Student: The target is Protein lines homolog, from Glomeraceae: MESVSLQMNHILNHFTSHDFFLRFLISTGFNHSILLDFIISNETNFLEFLLKYCKYLEQDISQFFIICKKFDKKNSEMENCAEQVLRVFNCLIQSIQSLMEKKLFPYNATSLIKRLKKVELCLKEVIYNN

The starting minibinder is: MNKLFEKYLELVKLIRNKKYDEAKKILKEFGYDDEEAKELLKLLISLLKMDEEERRKIFKKFEEKDNHPFVEFFYQMINTVEKKIEKME

Predicted starting complex, target first:
């Protein structure tokens, strides 16, 4: 118990939320359909995580890009990390909106879409207005 | 079942069978370097020896951290994967 708490504390002090999020996206292959699957399912509480992280990302956008740049340096053969993240949010928003139009989305996603669009706008502004 | 959930299933099965080198390879595919994957594997081995109530006590200590929402998601993923494996057996 105490030894596991020390291991957990070490991991949490090593990784910011941005580090975790980027590695999560890598694990999905930057595939919005996997995120959509977790959003629709109630099994992992992913919706609550995503909403809280998106709020944090908006408030910390500069640090997010710093971490993206560090990741890009480590993986010089990959497509630009921040642009991949933007594409994930864009595709995710479009997929949720399409499902809502068809009345196939299992709950009211209005607040989720609003939050995702704020993040998308923040990402676009930094990526395209430099 | 999506591809990521399948990878988590494989990861837990590898750890249960003490195939730690293969488990570490999956973590490195998620973007963790060798030292990061080693430390995460050590934590996962410890967590998988615990029951859900014991894990909840550990995770509750870290509720105030900014990265806690991801920690909660990780916790729920581990529990879900274990329940799925038990149903398959």

Tutor: All the structures and binding effects here come from computation rather than measurement.

Student: The first trial is F5M, in the binder's first helix, where F5 has no steady contact with the target. What happens?

Tutor: The modelled interface improves. M5 reaches target F38, perhaps because a flexible chain fits where a rigid ring cannot. This design becomes the parent.

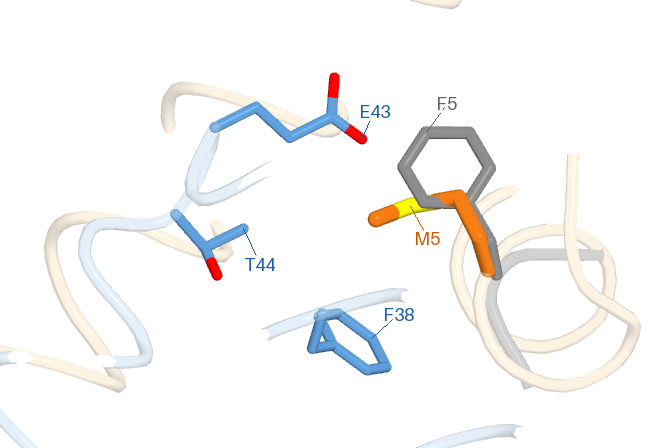
F5M near target F38, E43 and T44, with the old side chain gray, the new one orange and target residues blue. These views use one predicted model apiece and draw its polar contacts as dashes; some don't hold up in repeat predictions, and the text doesn't count them.

Student: Next come L4V and F30H. Binder L4 lies against target F24, S27, I34 and F38, and binder F30 against S27.

Tutor: The prediction hardly changes, so the parent stays. V4 trades target F24 for T28, and H30 still meets S27, suggesting some tolerance at both positions.

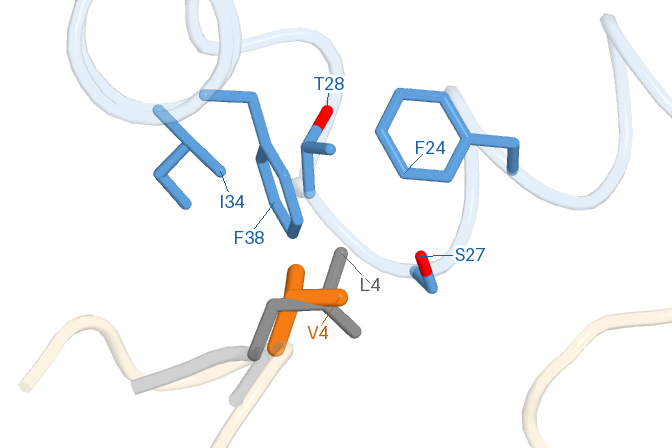
L4V with target F24, S27, T28, I34 and F38.

Student: What about N2L, F59L, K61R and F73Y? N2 hydrogen-bonds to target D37 and K61 to S5; F59 touches target M8, and F73 sits among F24, T44, F46 and F49.

Tutor: The modelled interface deteriorates sharply. L2 and L59 lose their partners, while R61 keeps its bond. Y73 bonds to target T44 but leaves F24. Any of these losses could contribute.

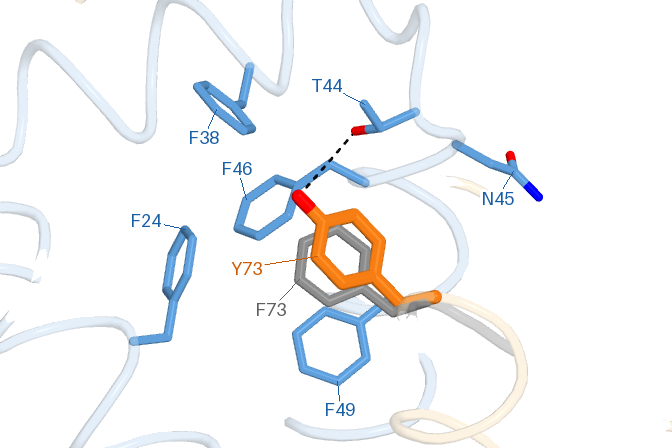
F73Y with target F24, T44, F46 and F49.

Student: And Y8Q, E36R, L43T and F62Y? Y8 grazes target F24, S27 and F38, and E36 pairs with target R23. L43 covers target Q7, M8 and I11; F62 covers S5, M8, N9 and L12.

Tutor: Again a large deterioration in the model, although T43 keeps its neighbours and Y62 adds hydrogen bonds. Q8 loses touch, and R36 forfeits the salt bridge. A positive charge near target R23 is a plausible culprit, but it isn't isolated.

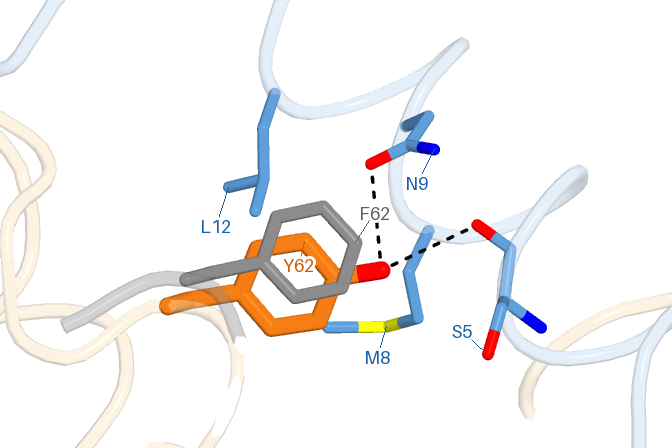
F62Y with target S5, M8, N9 and L12.

Student: Suppose L43E alone replaces that leucine against target Q7, M8 and I11.

Tutor: The modelled interface deteriorates severely. Of those partners, E43 retains only I11. Burying a carboxylate on this largely greasy patch is probably costly.

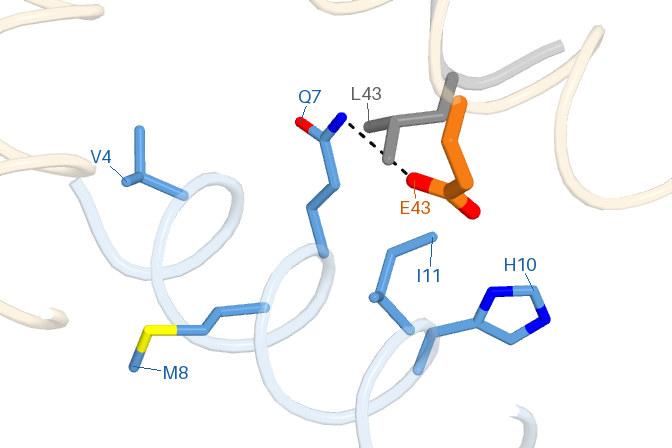
L43E with target Q7, M8 and I11.

Student: How about Y8W and Y32E? Y8 only brushes the target, while loop residue Y32 rests on target F15 and R23.

Tutor: This pair makes the modelled interface deteriorate. W8 finds no steady partner. E32 forms a salt bridge with target R23 but abandons F15, so charge pairing may not replace the ring's packing.

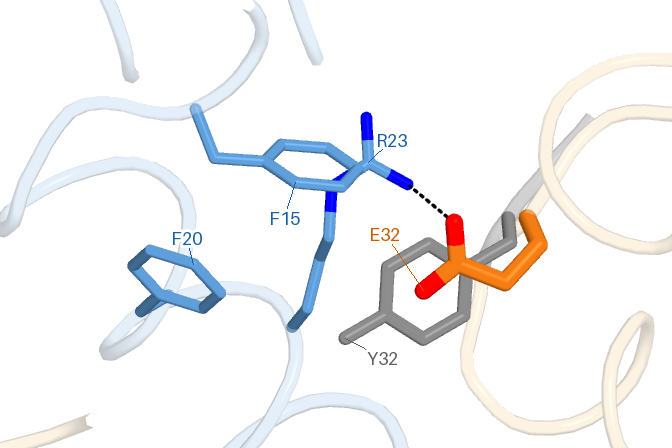
Y32E with target F15, F20 and R23.

Student: Now D33G, E36D, E54N and F70L. D33 skims target K74, E36 pairs with R23, and E54 touches M1. F70 nestles among target S17, F20, F21, F49 and Y53.

Tutor: The deterioration is large in the model. N54 still meets target M1, but G33 loses contact, L70 keeps only F20 and F49, and the shorter D36 misses R23. Lost reach may matter, though the blame can't be divided.

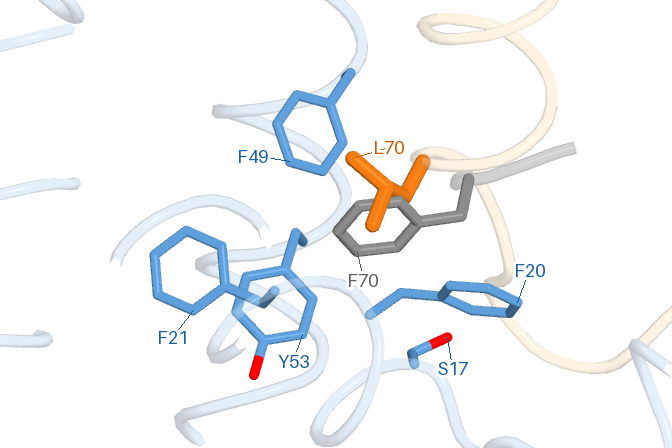
F70L with target S17, F20, F21, F49 and Y53.

Student: What do M50W and E54L do? Both old residues touch target M1, and M50 also meets V4.

Tutor: The modelled interface deteriorates. W50 keeps both partners, L54 scarcely reaches M1, and binder S46 loses target V4. The bulky tryptophan may disturb nearby packing.

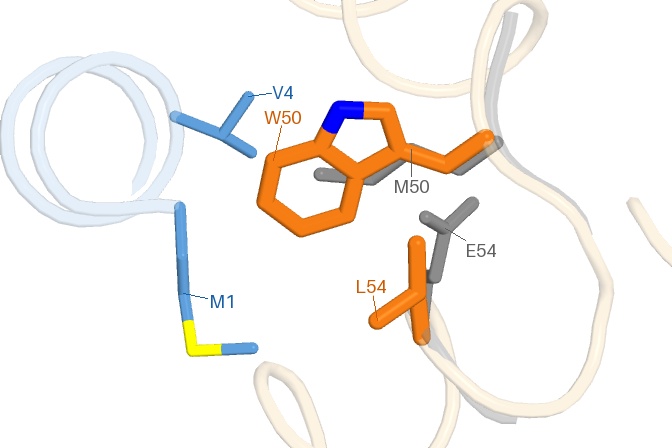
M50W and E54L with target M1 and V4.

Student: Then I58V, F74M, Q76R and M77L. I58 contacts target M1 and V4, and F74 grazes M8. Q76 and M77 lie against target T44, with M77 also reaching F38.

Tutor: Together they improve the modelled interface, and all four enter the parent. R76 adds target N45, but V58 keeps only V4, M74 has no steady partner, and L77 just brushes T44. The contacts don't explain the gain.

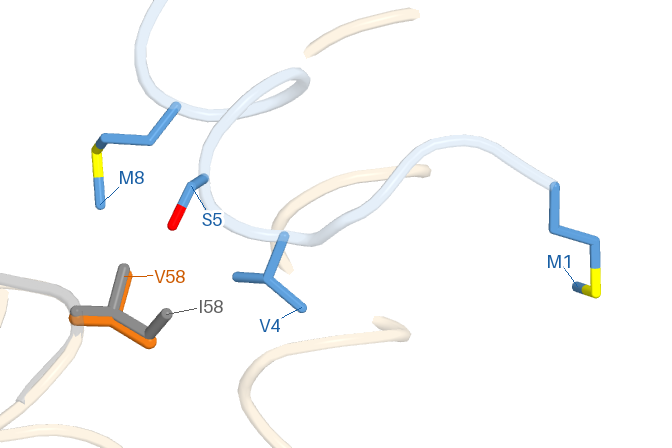
I58V with target M1, V4, S5 and M8.

Student: On that parent, what of L4A and F70E? L4 meets target F24, S27, I34 and F38; F70 meets S17, F20, F21 and F49.

Tutor: The modelled interface improves, and both mutations carry forward. E70 hydrogen-bonds to target S17 while staying against F20 and F49. A4 touches target T28 and I34, and binder Y8 now bonds to S27, possibly using the freed space. Either mutation could be responsible.

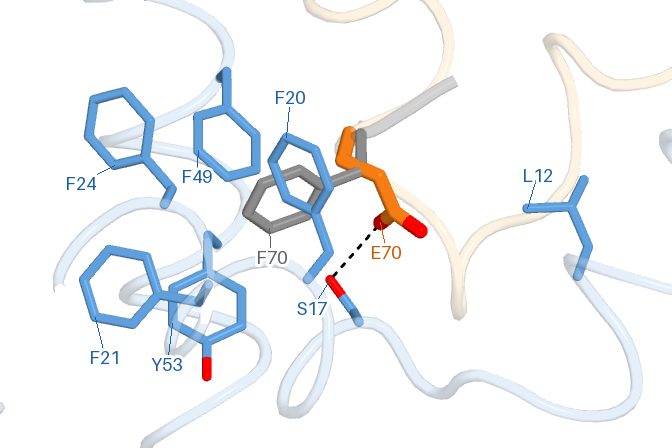
F70E with target S17, F20, F21 and F49.

Student: Next are E72Y and M74A. E72 lightly touches target N45, and in this parent M74 contacts F20.

Tutor: The modelled interface holds about level, so the parent stands. Y72 settles against target N45, while A74 loses F20. The effects may cancel, or both may be small.

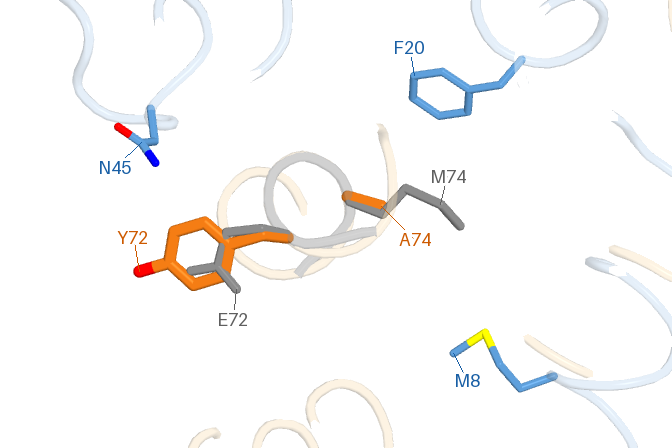
M74A and E72Y with target M8, F20 and N45.

Student: And L43V, at the leucine facing target Q7, M8 and I11?

Tutor: There is little predicted difference, and the parent remains. V43 preserves those contacts. Given the glutamate result, nonpolar character seems more important here than exact size.

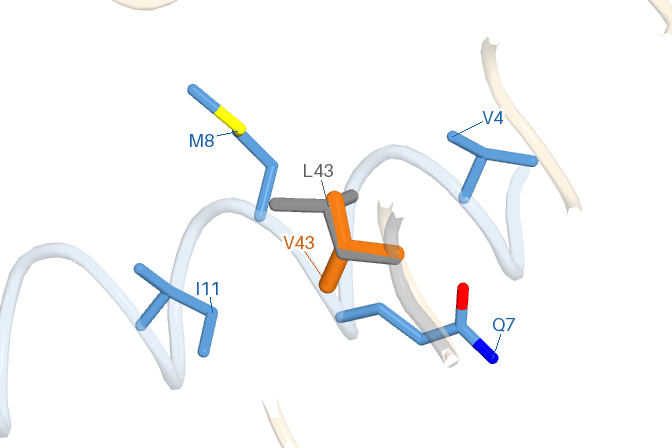
L43V with target Q7, M8 and I11.

Student: Consider N2T, F30Y, E39S and E54I. N2 touches target I34 and bonds to D37. F30 meets target S27, E39 skims H10 and I11, and E54 meets M1.

Tutor: The modelled interface deteriorates greatly. T2 touches target D37 without the hydrogen bond, while the other substitutions keep similar contacts. Binder S46 also loses its bond to target Q7. The missing bonds may contribute.

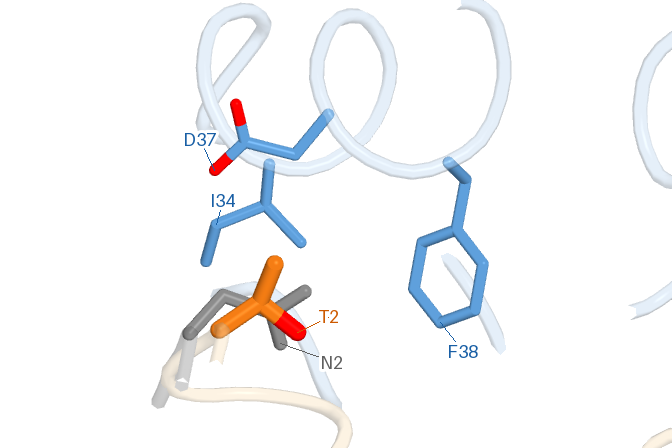
N2T with target I34, D37 and F38.

Student: What follows from F30L, D33Y, F59I and F62A? F30 touches target S27, and D33 pairs with K74. F59 and F62 share target M8, with F62 also covering N9 and L12.

Tutor: A steep deterioration in the model, with a shifted pose. L30 makes only glancing contact, Y33 and I59 lose their partners, and A62 keeps just target M8. Removing the rings and a salt bridge together probably loosens the fit.

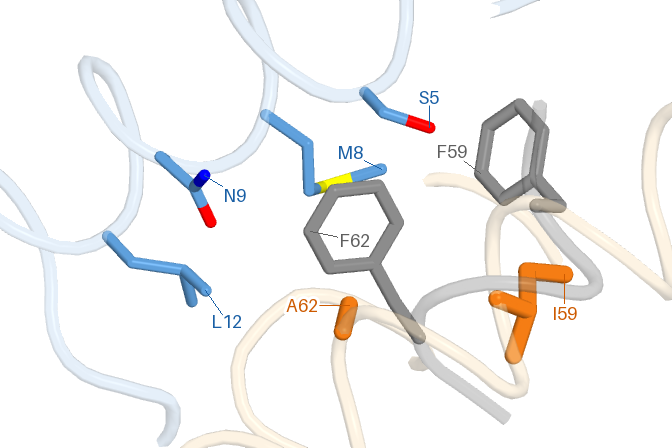
F62A and F59I with target S5, M8, N9 and L12.

Student: What about K42N? That lysine only grazes target Q7.

Tutor: The modelled interface is essentially unchanged, and the parent stays. N42 bonds to Q7 through its own backbone, so the side chain probably matters little.

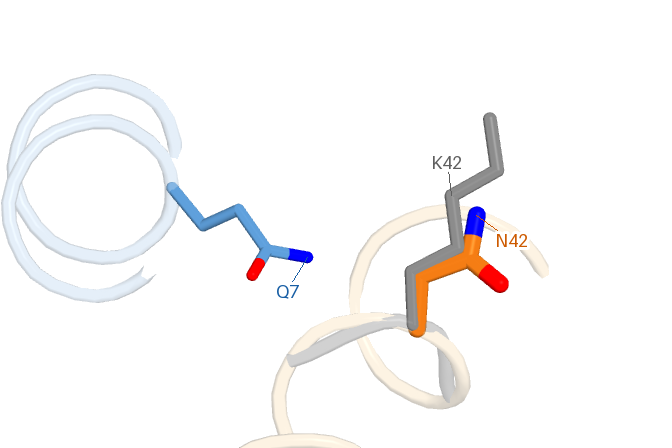
K42N with target Q7.

Student: Take L43Q, S46Y, E54W and F73S. L43 covers target Q7, M8 and I11; S46 touches V4 and bonds to Q7; E54 meets M1. F73 sits among target F20, F24, F38, T44, F46 and F49.

Tutor: The modelled interface deteriorates drastically, and the binder adopts a different pose. Q43 now bonds to target N13 and S17, Y46 meets L12, W54 meets K52, and S73 merely brushes S111. Making both L43 and F73 polar plausibly removes anchors for the original arrangement.

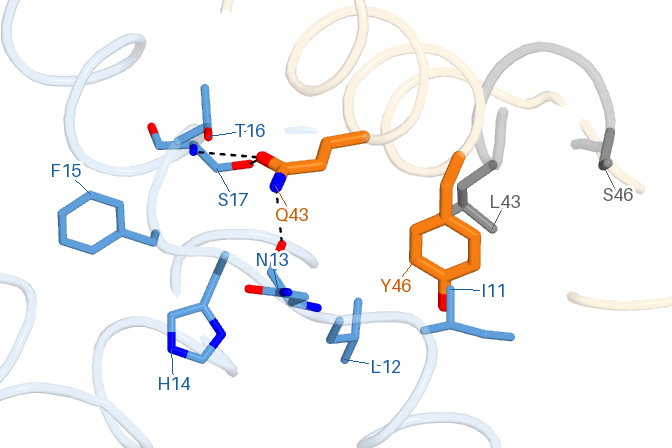
L43Q and S46Y with target I11 through S17, the old binder laid onto the new pose.

Student: Which design is best overall?

Tutor: The one carrying L4A, F5M, I58V, F70E, F74M, Q76R and M77L. Its modelled interface is confidently predicted and far better than the starting one: MNKAMEKYLELVKLIRNKKYDEAKKILKEFGYDDEEAKELLKLLISLLKMDEEERRKVFKKFEEKDNHPEVEFMYRLINTVEKKIEKME

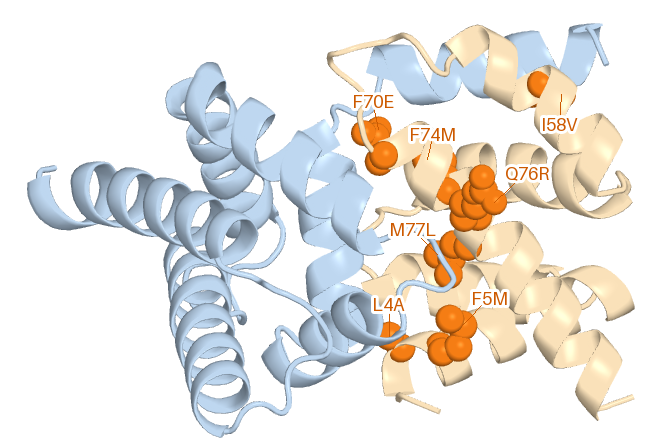
The final complex, with the target pale blue, the binder pale orange and side chains that differ from the start as orange spheres.

Student: So what does this target want from a binder?

Tutor: The predictions favor nonpolar cover for the target's first helix: leucine or valine at binder position 43, and F59 and F62 around target M8. They also favor binder F73 in the target's aromatic cluster, M5 against target F38, and Y32 against target F15.

Among polar contacts, the best model pairs binder N2 with target D37, E36 with R23, D33 with K74, and E70 with S17, the last arriving alongside a small alanine at binder position 4.

The predictions argue against glutamate at binder position 43 and, less directly, against stripping those rings, shortening or reversing E36, or adding bulk at 50. Only the findings at positions 5, 42 and 43 rest on single mutations; the rest are inferred from combinations.